# Side-chain changes in a nanobody against a thioredoxin fold domain-containing protein

The surface covered by the binder, a nanobody, comprised a stretch of helix and neighbouring loops on a thioredoxin fold domain-containing protein. All structures and binding effects described here were computed, not observed experimentally.

Target sequence: MKVLCPDCKVINNVDPERTGARCGKCKTPLVPEAPGYPMEISDAQFGQAVLKSQVPVLLDLWGQSCPPCRQLAPVLKELAKVYSGRLKVAKLNVEQQPQAAERFGIRGIPTLILFKDGKELARTAGFQPLNRLEVFVRAAL

Starting binder, the first running best: QVQLVESGGGLVQAGGSLRLSCAASGFTVYDYMMAWYRQAPGKEREWVAAILINTDITKYADSVKGRFTISRDNAKNTVYLQMNSLKPEDTAVYYCYVLKGLVYWGQGTQVTVSA

Co-folded model of the target and the binder:
């Protein structure tokens, strides 16, 4: 995957499944737009990471005290790998982001929200196996 | 079954103080993120303060920072909101909140701050 360095503007080839990649020239950290792994985001990062994303985003609203959320984590890891470059998988820990529940109007966790072009397209709640998530995200691809 | 019961609201003059209580049952307050929200007439419900899961870390909305303090008493399974230097704009119904798989709200307690 080609990633423009935000500092020196050199284009780098980055393995979308590798965390911790850096610009070959200036060593600035590089995070691909749609990496092959779920990205952790904060409530403050939501606008830039999700609403201004250049690719569709699947947002997982989750928490540590939630067993179905923990079951969903490996499924999202695989989804991000399969759809690397085409779909951003983002995770927001609502137990660490106290105003997130009202921002997203959620009634429980996990809640999955699909975004494209800064708009919510769909949402679903609870654990989902990979094949159901693939159907769910199809509307944005 | 999860229950949240708020108390301690009332009428107070500007500059005064109130302490709200949220008695919880059906879960242990330390094991979950607990928060206070408020809703003024004709306005959307807004977040006020939170105490994070399994910690004593607290967070506050900018409008109440320095005036309000959230705390908990694990022995009483109760969360508090100490409200100092109250202003008329703090007038609202205050709700206790927990996220335990699902979102649960208390019934609310009215706080009225007169000029």
């Amino acid at each position: 995957m080609k990633v423009l360095c935000p500092d020196c503007k050199v284009i780098n080839n980055v393995d979308p499944e590798r965390t911790g990649a850096r610009c070959g020239k200036c060593k600035t950290p590089l995070v691909p737009e749609a990496p092959g792994y779920p990205m952790e985001i904060s409530d403050a990062q939501f606008g830039q990471a999700v609403l201004k994303s250049q690719v569709p985003v699947l947002l997982d609203l989750w928490g540590q005290s939630c067993p179905p959320c923990r079951q969903l984590a490996p499924v999202l890891k695989e989804l991000a790998k399969v759809y690397s470059g085409r779909l951003k998988v983002a995770k927001l820990n609502v137990e660490q982001q106290p105003q997130a529940a009202e921002r997203f109007g959620i009634r429980g966790i996990p809640t999955l929200i699909l975004f494209k072009d800064g708009k919510e397209l769909a949402r679903t709640a609870g654990f989902q196996p990979l094949n159901r998530l693939e159907v769910f995200v199809r509307a944005a691809l | 079954q999860v229950q949240l019961v708020e108390s301690g609201g009332g009428l107070v003059q500007a500059g005064g103080s109130l302490r709200l209580s949220c008695a919880a049952s059906g879960f242990t307050v330390y094991d979950y993120m607990m928060a206070w929200y408020r809703q003024a007439p004709g306005k959307e419900r807004e977040w006020v303060a939170a105490i994070l899961i399994n910690t004593d870390i607290t967070k506050y909305a900018d409008s109440v920072k320095g005036r309000f303090t959230i705390s908990r008493d694990n022995a009483k399974n109760t969360v508090y909101l100490q409200m100092n230097s109250l202003k008329p704009e703090d007038t609202a119904v205050y709700y206790c909140y927990v996220l335990k798989g699902l979102v649960y709200w208390g019934q609310g307690t009215q706080v009225t701050v007169s000029a």

Residues are numbered sequentially along each chain, not by an antibody scheme. All mutations were made in the binder.

## I to N at position 53 and K to Q at position 59

In CDR2, I53 lay against target S65 and E95, while K59 touched target P98 and hydrogen-bonded to the Q96 backbone. The predicted consequence for complex formation was a large loss. No reliable pose emerged. Removing a nonpolar contact or shortening the hydrogen-bond donor could have been responsible.

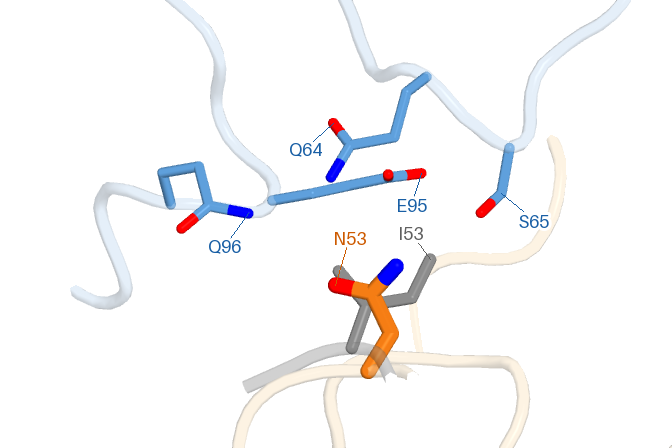
I to N at position 53 is shown near target S65, E95 and Q96, with the old side chain gray, the new one orange and target residues blue. Dashes in these pictures mark polar contacts in a single prediction; the text counts only contacts that most of the models share.

## I to A at position 53 and V to I at position 103

I53 contacted target S65 and E95, and V103 in CDR3 rested on target R107, sharing a backbone hydrogen bond with it. The mutations gave a better predicted binder, the new running best. A53 made no lasting contact, so the isoleucine there appeared dispensable. I103 kept the R107 interactions and reached target I106, suggesting that its extra carbon improved nonpolar packing.

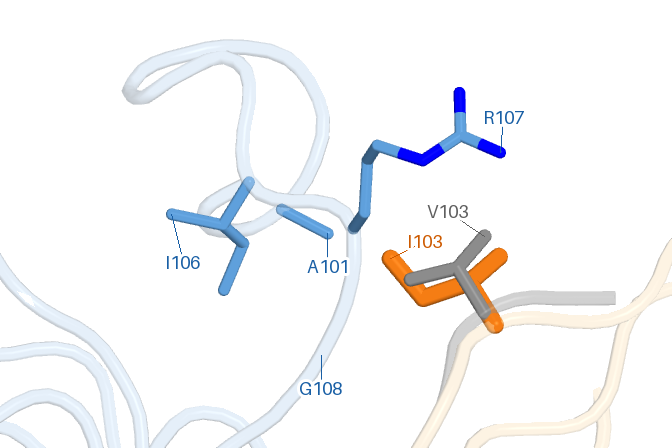
V to I at position 103 is shown with target I106, R107 and G108.

## M to F at position 33 and L to E at position 102

M33 in CDR1 now touched target E95, and L102 in CDR3 only grazed target R107 and G108. This candidate was expected to bind far less avidly than the running best and was discarded. Without a dependable pose, contacts could not distinguish the effect of the rigid ring from that of the added charge.

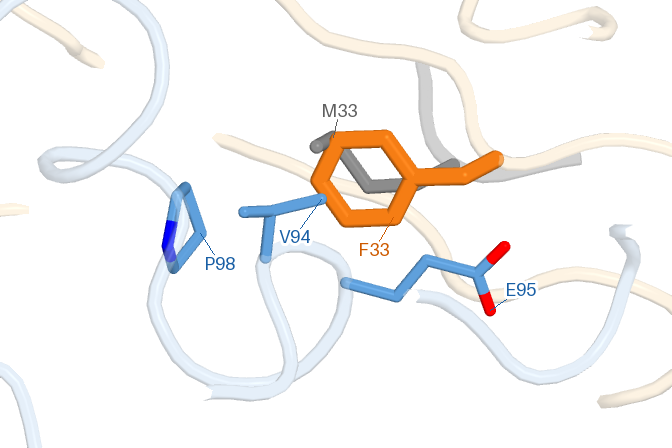
M to F at position 33 is shown with target V94, E95 and P98.

## M to F at position 33 and Y to M at position 97

M33 lay against target E95, and binder Y97, just before CDR3, against target A101. Compared with the running best, the candidate showed a gain in predicted affinity and replaced it.

F33 contacted both E95 and P98 of the target, plausibly because a flat aromatic face suits a proline ring. M97 had no persistent contact. Framework R45 gained a salt bridge to target E102, while binder Y32, W47 and A50 each lost a contact. Since F33 had just fared poorly alongside Y97, removing the tyrosine may have allowed the binder to reseat.

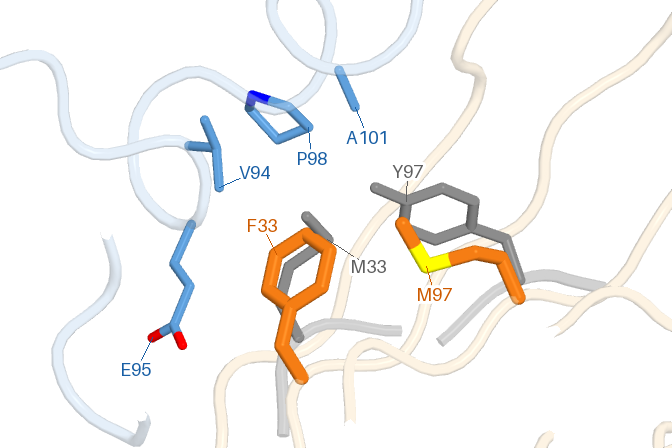
M to F at position 33 and Y to M at position 97 are shown with target V94, E95, P98 and A101.

## L to M at position 52 and L to E at position 102

Both leucines were peripheral, with L52 in CDR2 brushing target E95 and Q96, and L102 brushing target R107 and G108. The modelled effect on complex formation was a gain, and both mutations were carried forward.

M52 settled against target E95, perhaps through its longer reach, and framework R45 and W47 gained backbone hydrogen bonds to target Q99. Binder E102 remained marginal and formed no salt bridge. Both mutations from the third candidate had now been accepted, indicating that their effects depended on context.

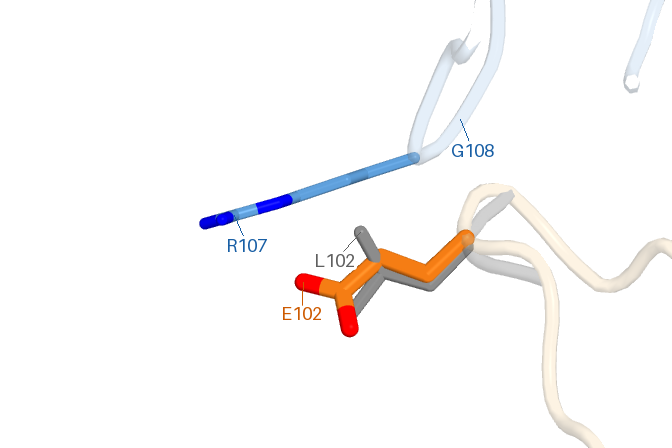
L to E at position 102 is shown with target R107 and G108.

## F to L at position 33 and I to P at position 103

F33 covered target E95 and P98, and I103 held target I106 and R107. The result was a much worse predicted binder, which was not retained. It had no credible pose. Proline lacks an amide hydrogen and constrains the chain, so it may have disrupted backbone pairing with target R107, although the ring at position 33 was also gone.

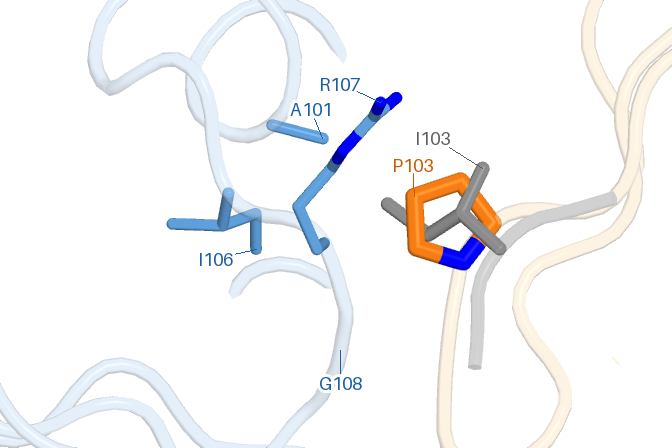
I to P at position 103 is shown with target A101, I106, R107 and G108.

## L to D at position 99 and I to T at position 103

In CDR3, L99 touched target I109 and I103 engaged target I106 and R107. The candidate was predicted to bind less avidly than the running best, which stood. The pose changed, with D99 forming a salt bridge to target R107 and T103 making no stable contact. The charge pair apparently did not compensate for the lost nonpolar packing and backbone bond.

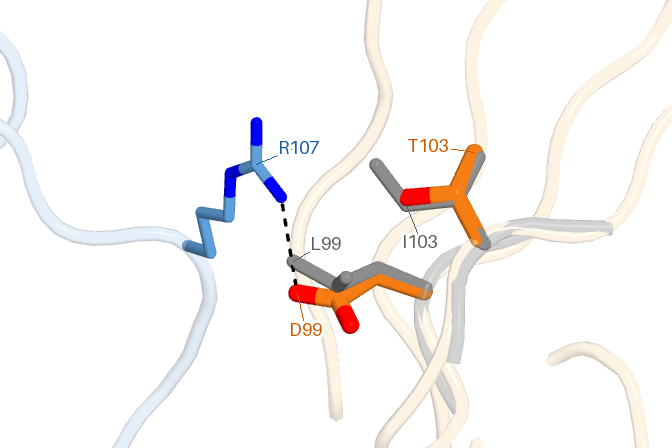
L to D at position 99 and I to T at position 103 are shown near target R107, with the old binder laid onto the new pose.

## F to M at position 33 and I to V at position 103

These mutations restored starting residues where F33 met target E95 and P98 and I103 met target I106 and R107. Relative to the running best, computed affinity fell sharply, and the candidate was rejected.

M33 only skimmed the target, and V103 kept R107 but lost I106. Binder A50 and K59 gained contact with target P98, but both framework bonds to target Q99 disappeared. The two larger side chains together probably seated the binder better.

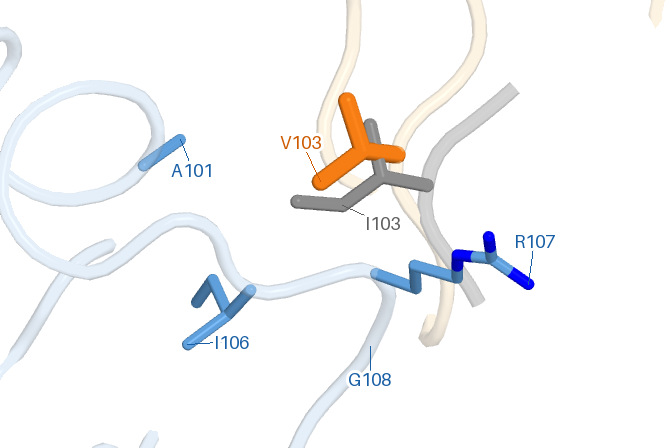
I to V at position 103 is shown with target A101, I106, R107 and G108.

## K to N at position 59 and I to T at position 103

K59 hydrogen-bonded to target Q96, and I103 lay along target I106 and R107. A large loss in complex formation was predicted, leaving the running best unchanged. No pose could be assigned with confidence. Asparagine may have been too short to reach Q96, and threonine too small and polar for I106.

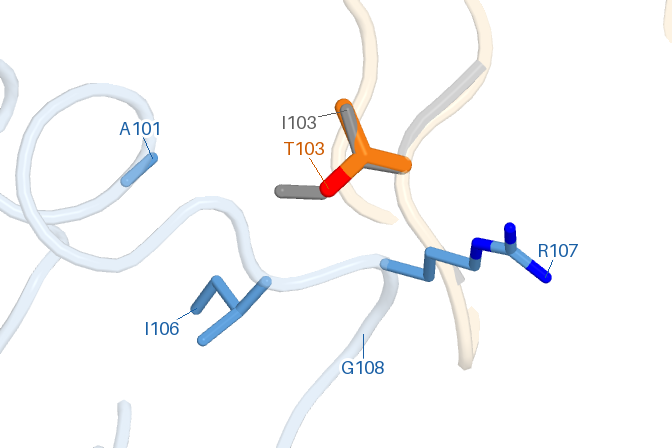
I to T at position 103 is shown with target I106, R107 and G108, with the variant laid onto the earlier design's pose.

## F to M at position 33 and T to S at position 55

F33 rested on target E95 and P98, whereas T55 in CDR2 had no consistent contact. The pair produced a far worse binder in the prediction and was dropped.

M33 retained only target P98. The framework lost its bonds to target Q99 and its salt bridge to target E102. Because S55 also stayed clear of the target, loss of the ring was the likelier cause.

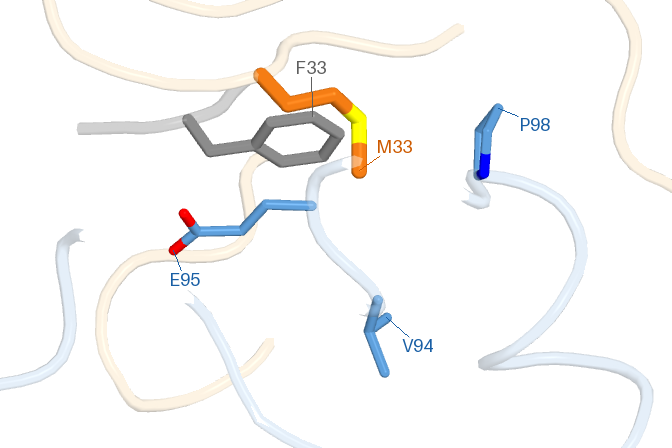
F to M at position 33 is shown with target V94, E95 and P98.

## L to E at position 99 and G to N at position 101

Both CDR3 residues met target I109, L99 through packing and G101 through a backbone hydrogen bond. This candidate was expected to bind less avidly than the running best and was set aside. In an altered pose, E99 formed a salt bridge with target R107 and N101 had no regular contact. As with aspartate, an acid at position 99 may have drawn the loop away from I109.

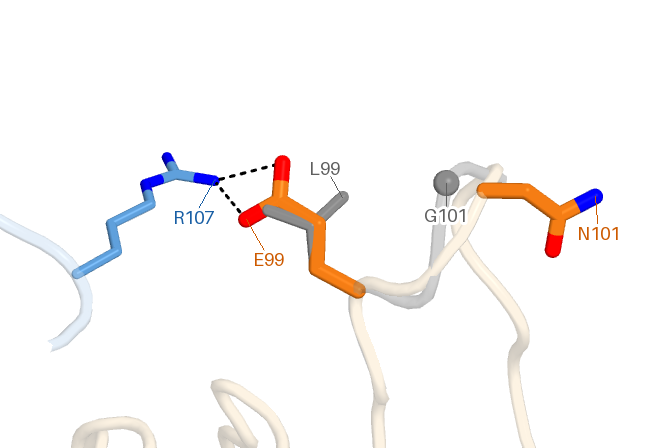
L to E at position 99 and G to N at position 101 are shown near target R107, with the old binder laid onto the new pose.

## D to K at position 31 and L to I at position 99

D31 in CDR1 made no sustained contact, and L99 touched target I109. Against the running best, the candidate gained predicted affinity and took its place.

I99 kept the I109 contact, binder I103 additionally reached target G108, and K31 remained off the interface. Isoleucine's branching may have positioned CDR3 better, but a longer-range effect of the charge reversal could not be excluded.

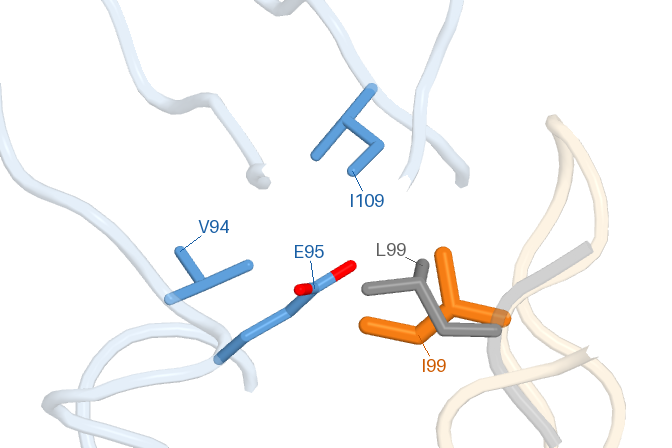
L to I at position 99 is shown with target V94, E95 and I109.

## I to L at position 99 and G to A at position 101

I99 lay against target I109, to which G101 was backbone-bonded. Modelled complex formation suffered a loss, and the mutations were not kept. L99 and A101 preserved both interactions, so contacts did not explain the result. The loop may have preferred isoleucine's shape or glycine's backbone freedom.

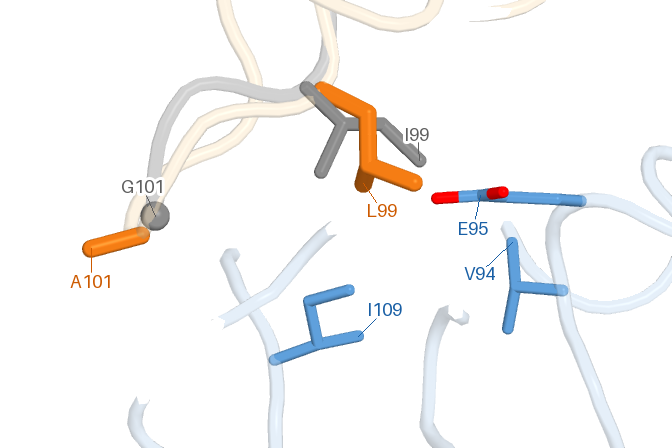
I to L at position 99 and G to A at position 101 are shown with target V94, E95 and I109.

## F to L at position 33 and E to D at position 102

F33 contacted target E95 and P98, while binder E102 sat loosely beside target R107 and G108. The changes made a much worse predicted binder, and the running best remained.

L33 and D102 had the same partners as their predecessors. However, binder Y37 lost its packing with target P98, the framework bonds to target Q99 vanished, and binder A50 and K59 met P98 instead. This resembled the methionine variants, suggesting that the ring helped set the binder's orientation.

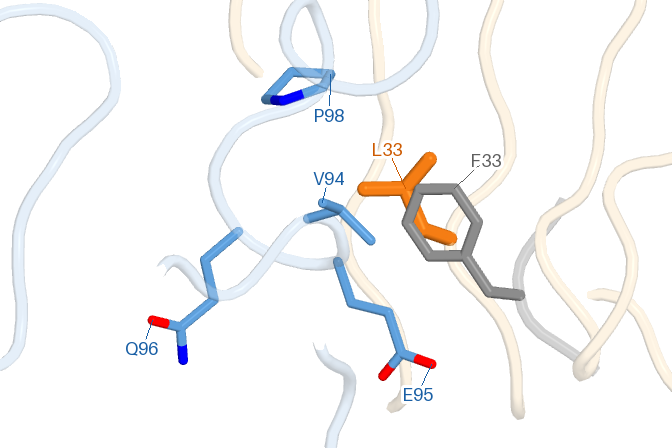
F to L at position 33 is shown with target V94, E95, Q96 and P98.

## F to K at position 33 and K to T at position 59

F33 lay over target E95 and P98, and K59 against target Q96. The candidate was predicted to bind far less avidly than the running best and was rejected. No trustworthy pose was found. Although lysine could in principle pair with E95, it probably replaced the ring poorly, and threonine may have fallen short of Q96.

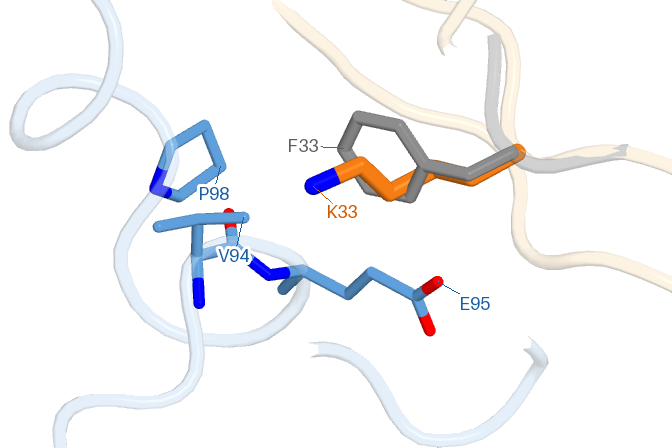
F to K at position 33 is shown with target V94, E95 and P98, with the variant laid onto the earlier design's pose.

## The overall best design

The twelfth candidate was the overall best, carrying K31, F33, M52, A53, M97, I99, E102 and I103. It was predicted to bind far better than the starting design, with a confidently modelled interface.

Final binder: QVQLVESGGGLVQAGGSLRLSCAASGFTVYKYFMAWYRQAPGKEREWVAAIMANTDITKYADSVKGRFTISRDNAKNTVYLQMNSLKPEDTAVYYCMVIKGEIYWGQGTQVTVSA

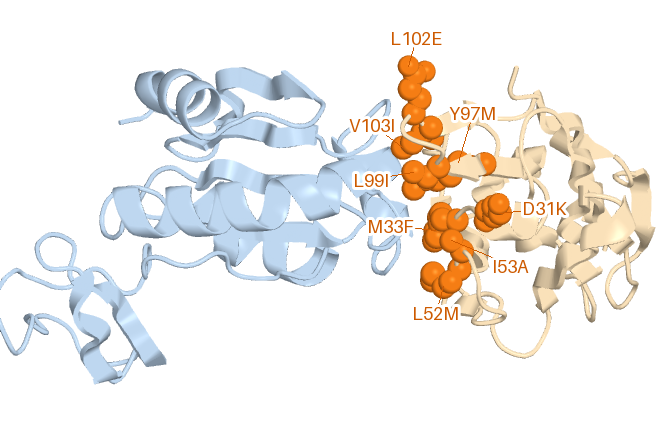
The whole final complex is shown with the target pale blue, the binder pale orange and side chains that differ from the start as orange spheres.

## What the predictions favored

Around target E95 and P98, the predictions favored an aromatic F33, in a background containing M97, supported by M52 on target E95 and the long K59 on target Q96. Framework Y37, R45, W47 and W105 covered the target helix, with R45 supplying the positive charge for target E102.

Along target I106 to I109, they favored branched nonpolar residues at binder positions 99 and 103, preferably isoleucine, and glycine at 101, with backbone hydrogen bonds to target R107 and I109.

Disfavored candidates replaced the ring at 33, shortened K59, placed an acid at 99, enlarged G101, or put valine, threonine or proline at 103. Because mutations always came in pairs, these preferences remained inferences, best supported at positions 33 and 103.